Researcher: The target's only phenylalanine sits on a helix at the binding site. The target is a DUF7344 domain-containing protein from Natronoarchaeum, and the binder is a 92-residue minibinder.

Target sequence: MRSRENYATDAVFECLAESARRAVIEVLCDRTTATLDELADAVAEQGDTRGGPADRLVPELHHRHLPKLADAGLVEYDAEGGVVEATERTRAADVVAQSVEQCSLLSPDVDATGGEPVHLD

Starting binder: SPPYYRLPLSEEQIEMFSPFLPSEDVLALLYEPGGRYVALVTRAEKSGRYRVRILDPNGRLLQAETLPPSDDEDEILRQAEEVLEEFERENQ

Predicted starting complex, target first:
């Protein structure tokens, strides 16, 4: 079991900065396990703007995104086997990202009953 | 100026922050409707000091600071609101 000192305190927020990494987290919340190729296909399918065709995304996932996610404990990546697995932190990261995004969806021009904000007096 | 809001977080949502904020407790997510940024306010268990992290809508950390000490949570939230307001103003 890794100690907490093996993960930087704010590492999750850095991981969430890239749409491809957020997409990886979402896919693994749904599938728990995926091959690198399956993951690239699924991430590409979520949007053409997420890094282009799936075959170009594979090197970026392998060299940059999956290592960064693994360093933060958000995935386990067996690079030799080409398999990516969710960890206990994967769903937590997805919920954190959705909670933050929820704030940006509450606009004064949209139905004001979205969420139940409490005014700060 | 427009009012600031505190997003109502369920106990389950708050628990999901815990793995990423070791030894800190979430107090609030603050935002301005129509704003570009969010303030995550936490309290460190050991020191009791409050921190504010300014995030973009995707959760990217843009700025963090420790707030002056106070035993009054309402004062802490006002201080955090001021940090967010200044960040919003500077980054329009």
């Amino acid at each position: 079991m890794r100690s907490r000192e093996n993960y930087a305190t704010d590492a999750v927020f850095e991981c969430l900065a890239e749409s491809a990494r957020r997409a990886v987290i979402e896919v693994l919340c749904d599938r728990t396990t995926a091959t690198l190729d399956e993951l690239a296909d699924a991430v590409a399918e979520q949007g053409d703007t997420r890094g282009g065709p799936a075959d170009r995304l594979v090197p970026e996932l392998h060299h940059r995104h999956l290592p960064k996610l693994a360093d933060a404990g958000l995935v386990e990546y067996d690079a030799e086997g080409g398999v990516v697995e969710a960890t206990e932190r994967t769903r937590a990261a997805d919920v954190v990202a959705q909670s933050v995004e929820q704030c940006s969806l509450l606009s004064p021009d949209v139905d004001a009953t979205g969420g139940e904000p409490v005014h700060l007096d | 100026s427009p009012p600031y809001y505190r997003l109502p977080l369920s106990e389950e949502q708050i628990e999901m922050f815990s793995p990423f904020l070791p030894s800190e407790d979430v107090l609030a997510l603050l935002y301005e409707p129509g704003g570009r940024y969010v303030a995550l306010v936490t309290r460190a268990e050991k020191s009791g000091r409050y921190r504010v992290r300014i995030l973009d809508p995707n959760g990217r950390l843009l700025q963090a600071e420790t707030l002056p000490p106070s035993d009054d949570e309402d004062e802490i939230l006002r201080q955090a609101e001021e940090v967010l307001e200044e960040f919003e103003r500077e980054n329009q």

Modeller: That is target F13. The site also includes a helical stretch around V96 and V100, and a loop running to the C-terminus. Nothing here is measured: all structures and effects on binding are computed predictions.

Researcher: Might the Y4→L + Y5→R + R6→V variant be expected to bind more poorly?

Modeller: Yes, poorer binding is expected. In the binder's N-terminal loop, Y5 rests against target P117 and H119, and R6 makes a backbone hydrogen bond with V118. The new R5 forms a salt bridge with target D111, but L4 and V6 find no lasting partner. The charge pair apparently cannot replace the hold on the target's tail.

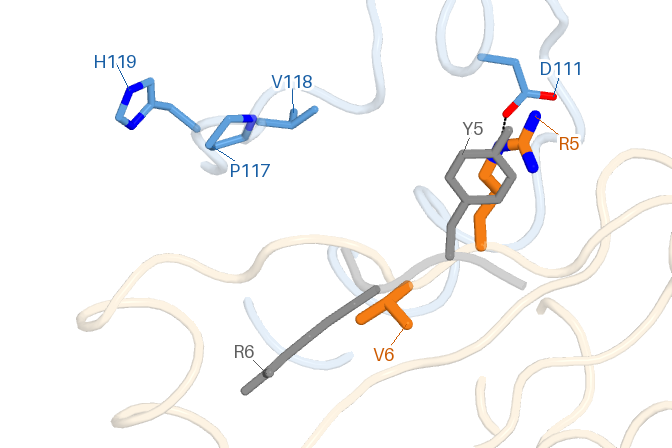
Binder Y5→R and R6→V by target D111, P117, V118 and H119, with old side chains gray, new ones orange and target residues blue. The close-ups each come from a single predicted structure, whose polar contacts are dashed; the discussion ignores those that don't recur across predictions.

Researcher: Any binding penalty from L7→Q + L9→T + N58→M?

Modeller: Yes, a large predicted penalty. The model can no longer place the binder reliably. In the incumbent, the best design so far, loop residues L7 and N58 lie against target Q102 and C103, and R22, respectively, while L9 only grazes S99. Making the leucines polar may cost hydrophobic contact, but no swap can be singled out.

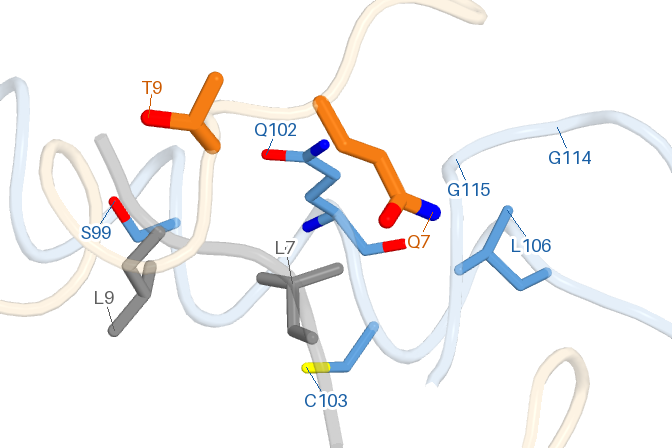
Binder L7→Q and L9→T, overlaid on the earlier pose near target S99, Q102 and C103.

Researcher: Say what F20→M + L40→G + R60→G does to the interaction.

Modeller: It loosens the modelled interaction greatly, leaving no dependable pose. Binder F20, on the first helix, nestles among target V12, L74, R89, A92, A93 and V96. Strand residue L40 meets target F13, and loop residue R60 meets A17. Trading a rigid ring for a flexible chain and deleting the other side chains plausibly hollows out the interface.

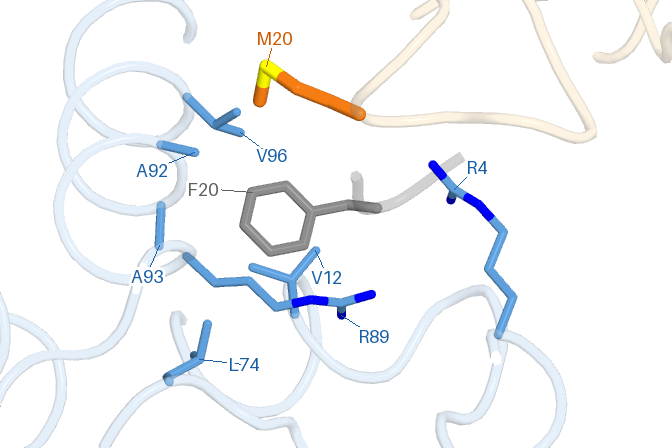
Binder F20→M, overlaid on the earlier pose among target V12, L74, R89, A92, A93 and V96.

Researcher: Should N58→E alone bind more poorly?

Modeller: Yes, far poorer binding is expected, and the pose becomes uncertain. Binder N58 lies against target R22, so an acid looks like a natural partner, and that contact doesn't explain the loss. Asparagine often supports tight turns, so the binder's loop may need it for shape.

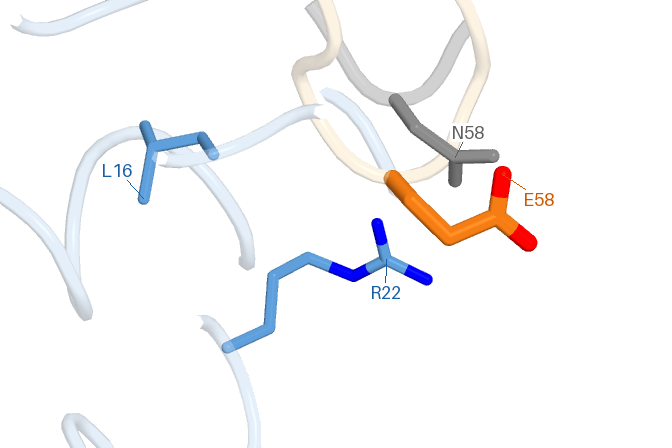
Binder N58→E near target L16 and R22.

Researcher: Is there a penalty for D56→L?

Modeller: None; it's a predicted bonus, and this variant becomes the incumbent. In that same loop, binder D56 only brushes target V100, and L56 has no persistent target contact. The pose shifts: binder L21 now reaches target F13, P33 trades P108 for S107, and V38 and L7 slip off V100 and C103, respectively. The benefit seems indirect, perhaps from reshaping the loop or removing a charge near a hydrophobic surface.

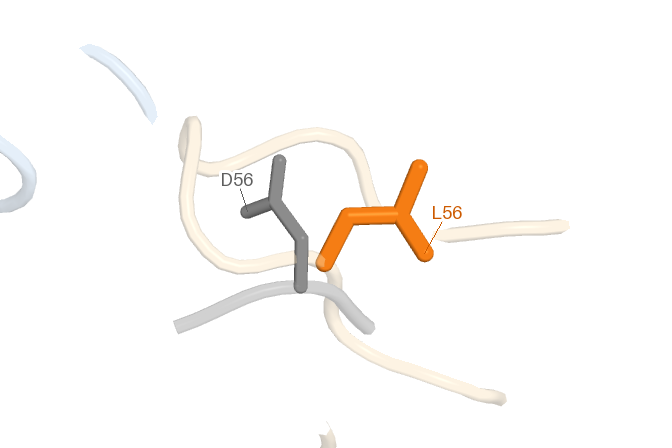
Binder D56→L, with the old binder overlaid on the new pose and no target residue close enough to draw.

Researcher: What does L7→T do to the interaction?

Modeller: It loosens it severely in the prediction, and the binder has no trustworthy placement. Binder L7 leans on target Q102. Threonine is shorter and more polar, and since the earlier variant with glutamine here also fared badly, I infer that a hydrophobic side chain helps anchor the N-terminal loop.

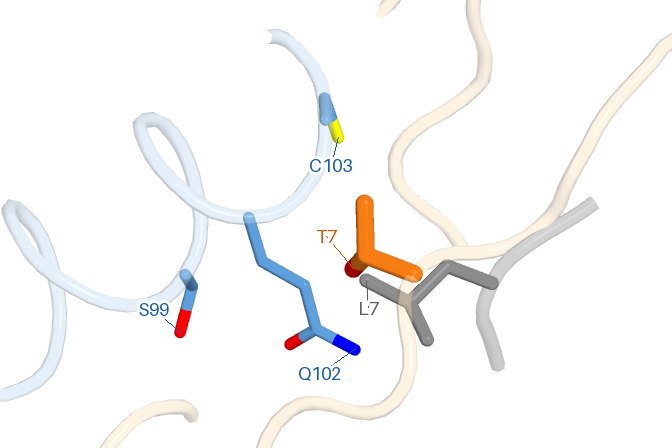
Binder L7→T, overlaid on the earlier pose beside target S99, Q102 and C103.

Researcher: Might E15→R + A44→D + G59→S weaken binding?

Modeller: No; it should bind better, and all three swaps join L56 in the incumbent. Binder positions 15, on the first helix, and 44, on a strand, make no consistent target contact before or after. Loop residue G59 skims target F13, E14 and A17, whereas S59 settles against L16. The pose shifts, and binder Y4 and R6 gain backbone hydrogen bonds with target V118 and E116, while F20 loses side-chain contact with L74 and R89. Serine makes the direct new contact, but the credit cannot be divided.

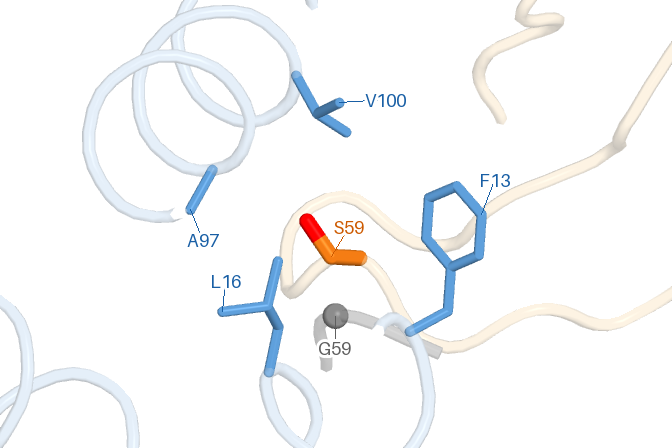
Binder G59→S near target F13, L16, A97 and V100, with the old binder overlaid on the new pose.

Researcher: Any binding cost to M16→Q?

Modeller: Yes, a penalty is predicted. On the first helix, binder M16 spreads across target R91, A92 and V95, while Q16 keeps only V95. The salt bridge from binder E12 to target R91 also goes, as does R6's backbone bond to E116. Glutamine has similar length, but its polar amide probably suits this largely nonpolar patch less well.

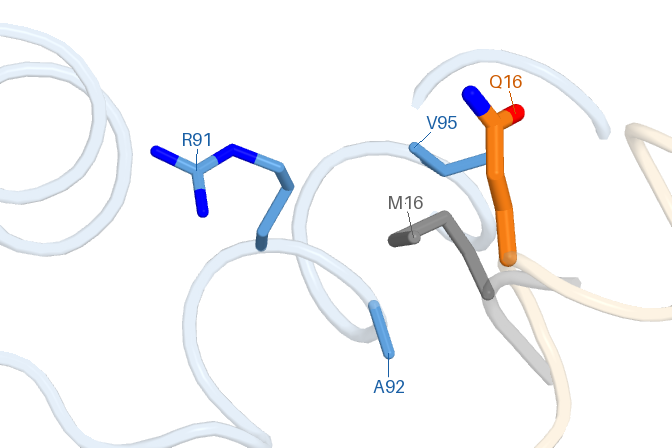
Binder M16→Q beside target R91, A92 and V95.

Researcher: Say how P8→V + V38→A + R53→K affects the interaction.

Modeller: It loosens the computed interaction sharply, and the pose moves. Binder loop residue P8 touches target G115, a contact valine doesn't keep. On the binder's strands, V38 covers target V100 and C103, but alanine reaches only C103. K53 preserves R53's salt bridge to target D10 yet loses its contact with F13. Each swap gives up some packing, so keeping the charge is apparently not enough here.

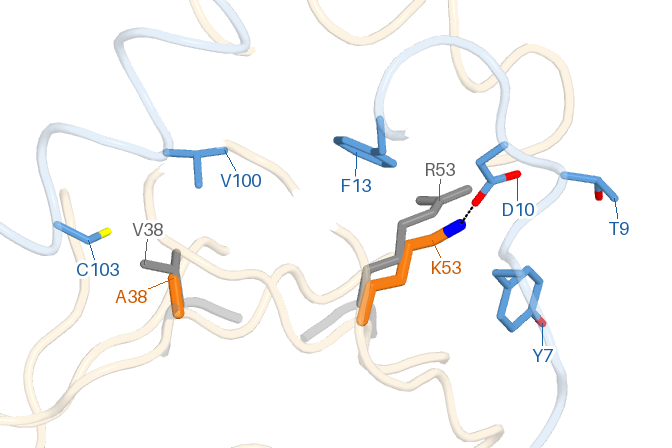
Binder R53→K and V38→A with target D10, F13, V100 and C103.

Researcher: Would you expect R53→Q to bind more poorly?

Modeller: Yes, it should bind more poorly. Binder Q53 makes only glancing contact with target T9, D10 and F13. Arginine offers both a positive charge for D10 and a long, flat-ended side chain to lay against F13. That double role could explain why neither glutamine nor the lysine-bearing variant matches it.

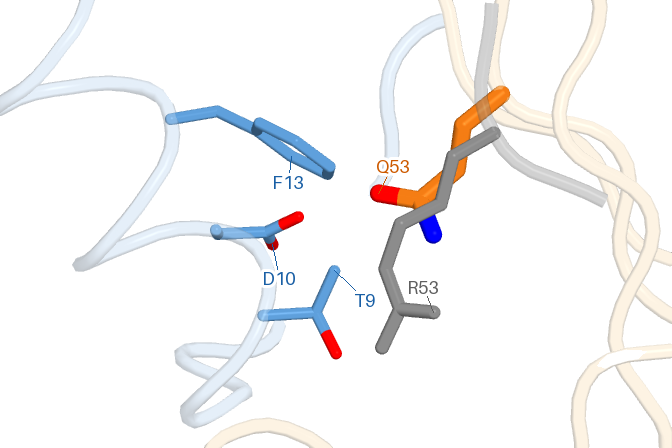
Binder R53→Q near target T9, D10 and F13.

Researcher: Any penalty from F20→M + P33→F + N58→D?

Modeller: Yes, a heavy one is predicted, with no reliable pose. In the incumbent, binder F20 fills a hydrophobic pocket lined by target V12, F13, L16, A92, A93 and V96. Loop residue P33 sits against target S107 and P108, and N58 is only lightly in touch with L16, A17 and R22. Losing the ring, losing proline's rigidity or again putting an acid at 58 could each contribute.

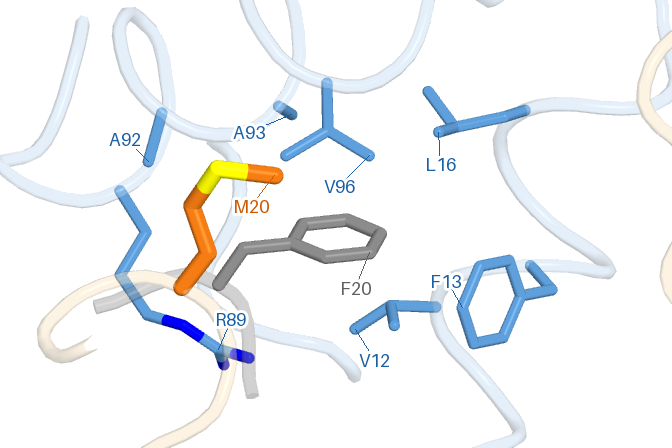
Binder F20→M, overlaid on the earlier pose among target V12, F13, L16, A92, A93 and V96.

Researcher: Say what V38→N does to the interaction.

Modeller: Nothing notable; the modelled interaction holds, and the incumbent stays. Binder N38 keeps valine's contact with target C103 and replaces its packing against V100 with a hydrogen bond to that residue's backbone, although binder R51 loses its salt bridge to D10. A polar group seems tolerable here when it finds a partner.

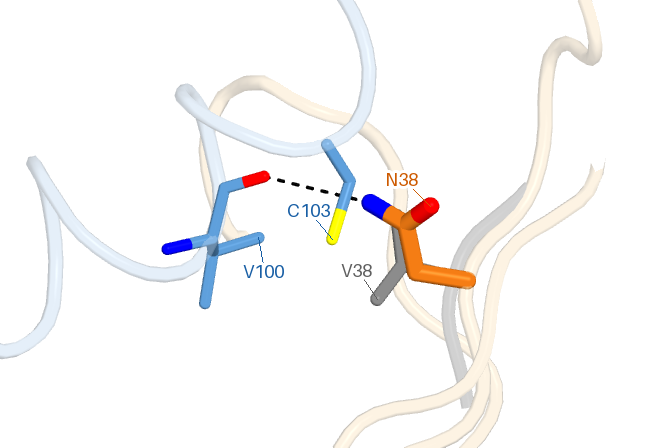
Binder V38→N beside target V100 and C103.

Researcher: Might the F17→I + L61→E + E65→I variant bind more poorly?

Modeller: Yes, much poorer binding is expected. On the first helix, binder I17 retains F17's contact with target V96 and adds V95, while strand position 65 stays clear of the target. Loop residue L61 lies against target D10 and F13; glutamate still touches F13 but brings a negative charge close to D10. The pose shifts, and binder Y4 and Y5 lose contacts with the target's tail. Repulsion is a plausible cause, though it isn't isolated.

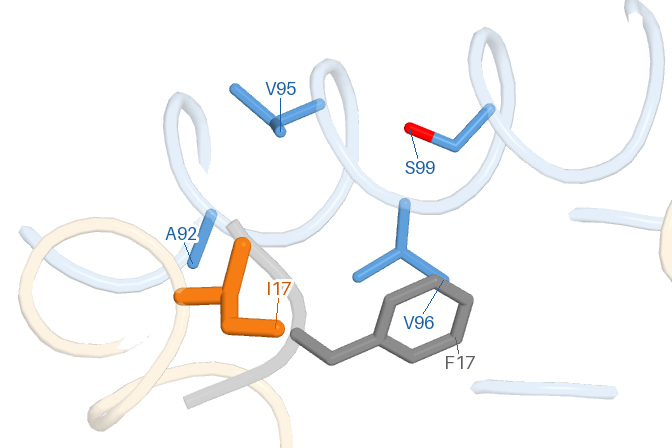
Binder F17→I near target A92, V95, V96 and S99.

Researcher: Does L40→W carry a binding penalty?

Modeller: Yes, a steep predicted penalty, and the model cannot settle on a pose. Binder L40 projects from its strand onto target F13, and tryptophan is probably too bulky for that space. The variant with glycine here also fared badly, which fits a need for medium size, though it carried other swaps.

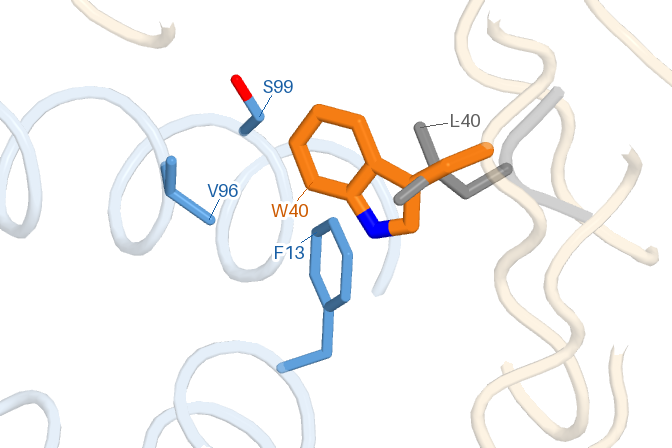
Binder L40→W near target F13, V96 and S99.

Researcher: What happens to the interaction with P19→D + F20→M + V38→F?

Modeller: It is predicted to loosen greatly. Binder P19, on the first helix, touches target A92 and hydrogen-bonds to R89 through its backbone, whereas aspartate only skirts both. M20 keeps most of the pocket contacts but misses target F13, and F38 trades V100 for S104. The binder's backbone bonds to the target's tail also vanish. Every variant with M20 fares far worse, but that swap never appears alone.

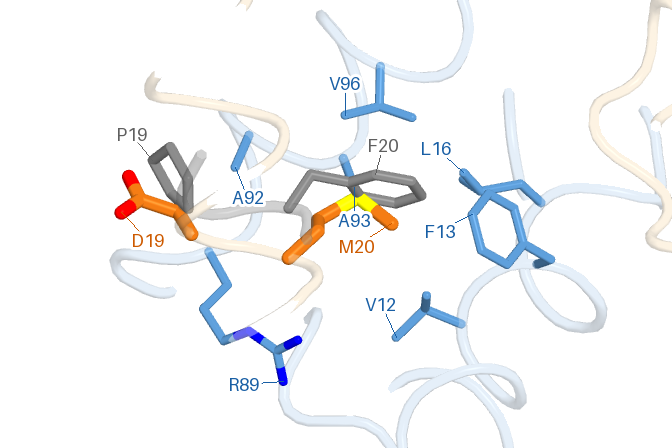
Binder F20→M and P19→D with target V12, F13, L16, R89, A92 and V96.

Researcher: Could E82→R be expected to bind more poorly?

Modeller: No; binding should be similar, so the incumbent is kept. Binder position 82, on the second helix, has no sustained target contact with either charge. Some contacts shuffle, with binder F20 gaining target L74 and R89 and losing F13, so small rearrangements like these need not change the outcome.

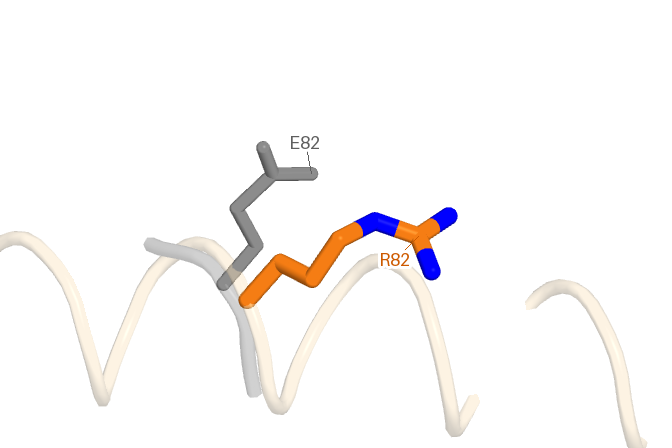
Binder E82→R, with no target residue near enough to draw.

Researcher: Which design comes out best overall?

Modeller: The one carrying E15→R + A44→D + D56→L + G59→S. It is predicted to bind far better than the start, with a confidently modelled interface.

Final binder: SPPYYRLPLSEEQIRMFSPFLPSEDVLALLYEPGGRYVALVTRDEKSGRYRVRILLPNSRLLQAETLPPSDDEDEILRQAEEVLEEFERENQ

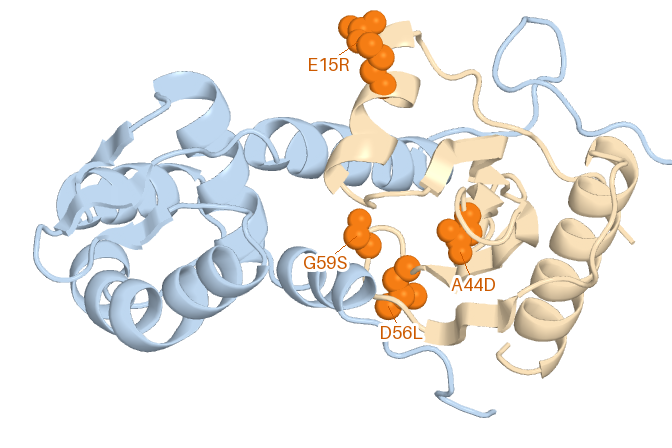
The whole final complex, with the target pale blue, the binder pale orange and side chains that differ from the start as orange spheres.

Researcher: So what does this target want from a binder?

Modeller: The predictions favor hydrophobic cover around target F13 and the neighboring helical surface. On the binder, that means phenylalanine at 20 in the pocket, medium-sized leucines at 40 and 61 against F13, and methionine at 16 over A92 and V95, though the cases for 20 and 61 rest on combined swaps. They favor arginine at 53 for both target D10 and F13, and leucine at 7 in a loop whose backbone pairs with target E116 and V118. Nearer target L16, the preferred binder loop has leucine at 56, asparagine at 58 and serine at 59, the serine arriving with other swaps. Binder 38 accepts valine or a hydrogen-bonding asparagine, and 82 accepts either charge. The predictions argue against polar swaps at binder 7 and 16, extra bulk at 40, an acid at 58 and, probably, negative charge beside target D10.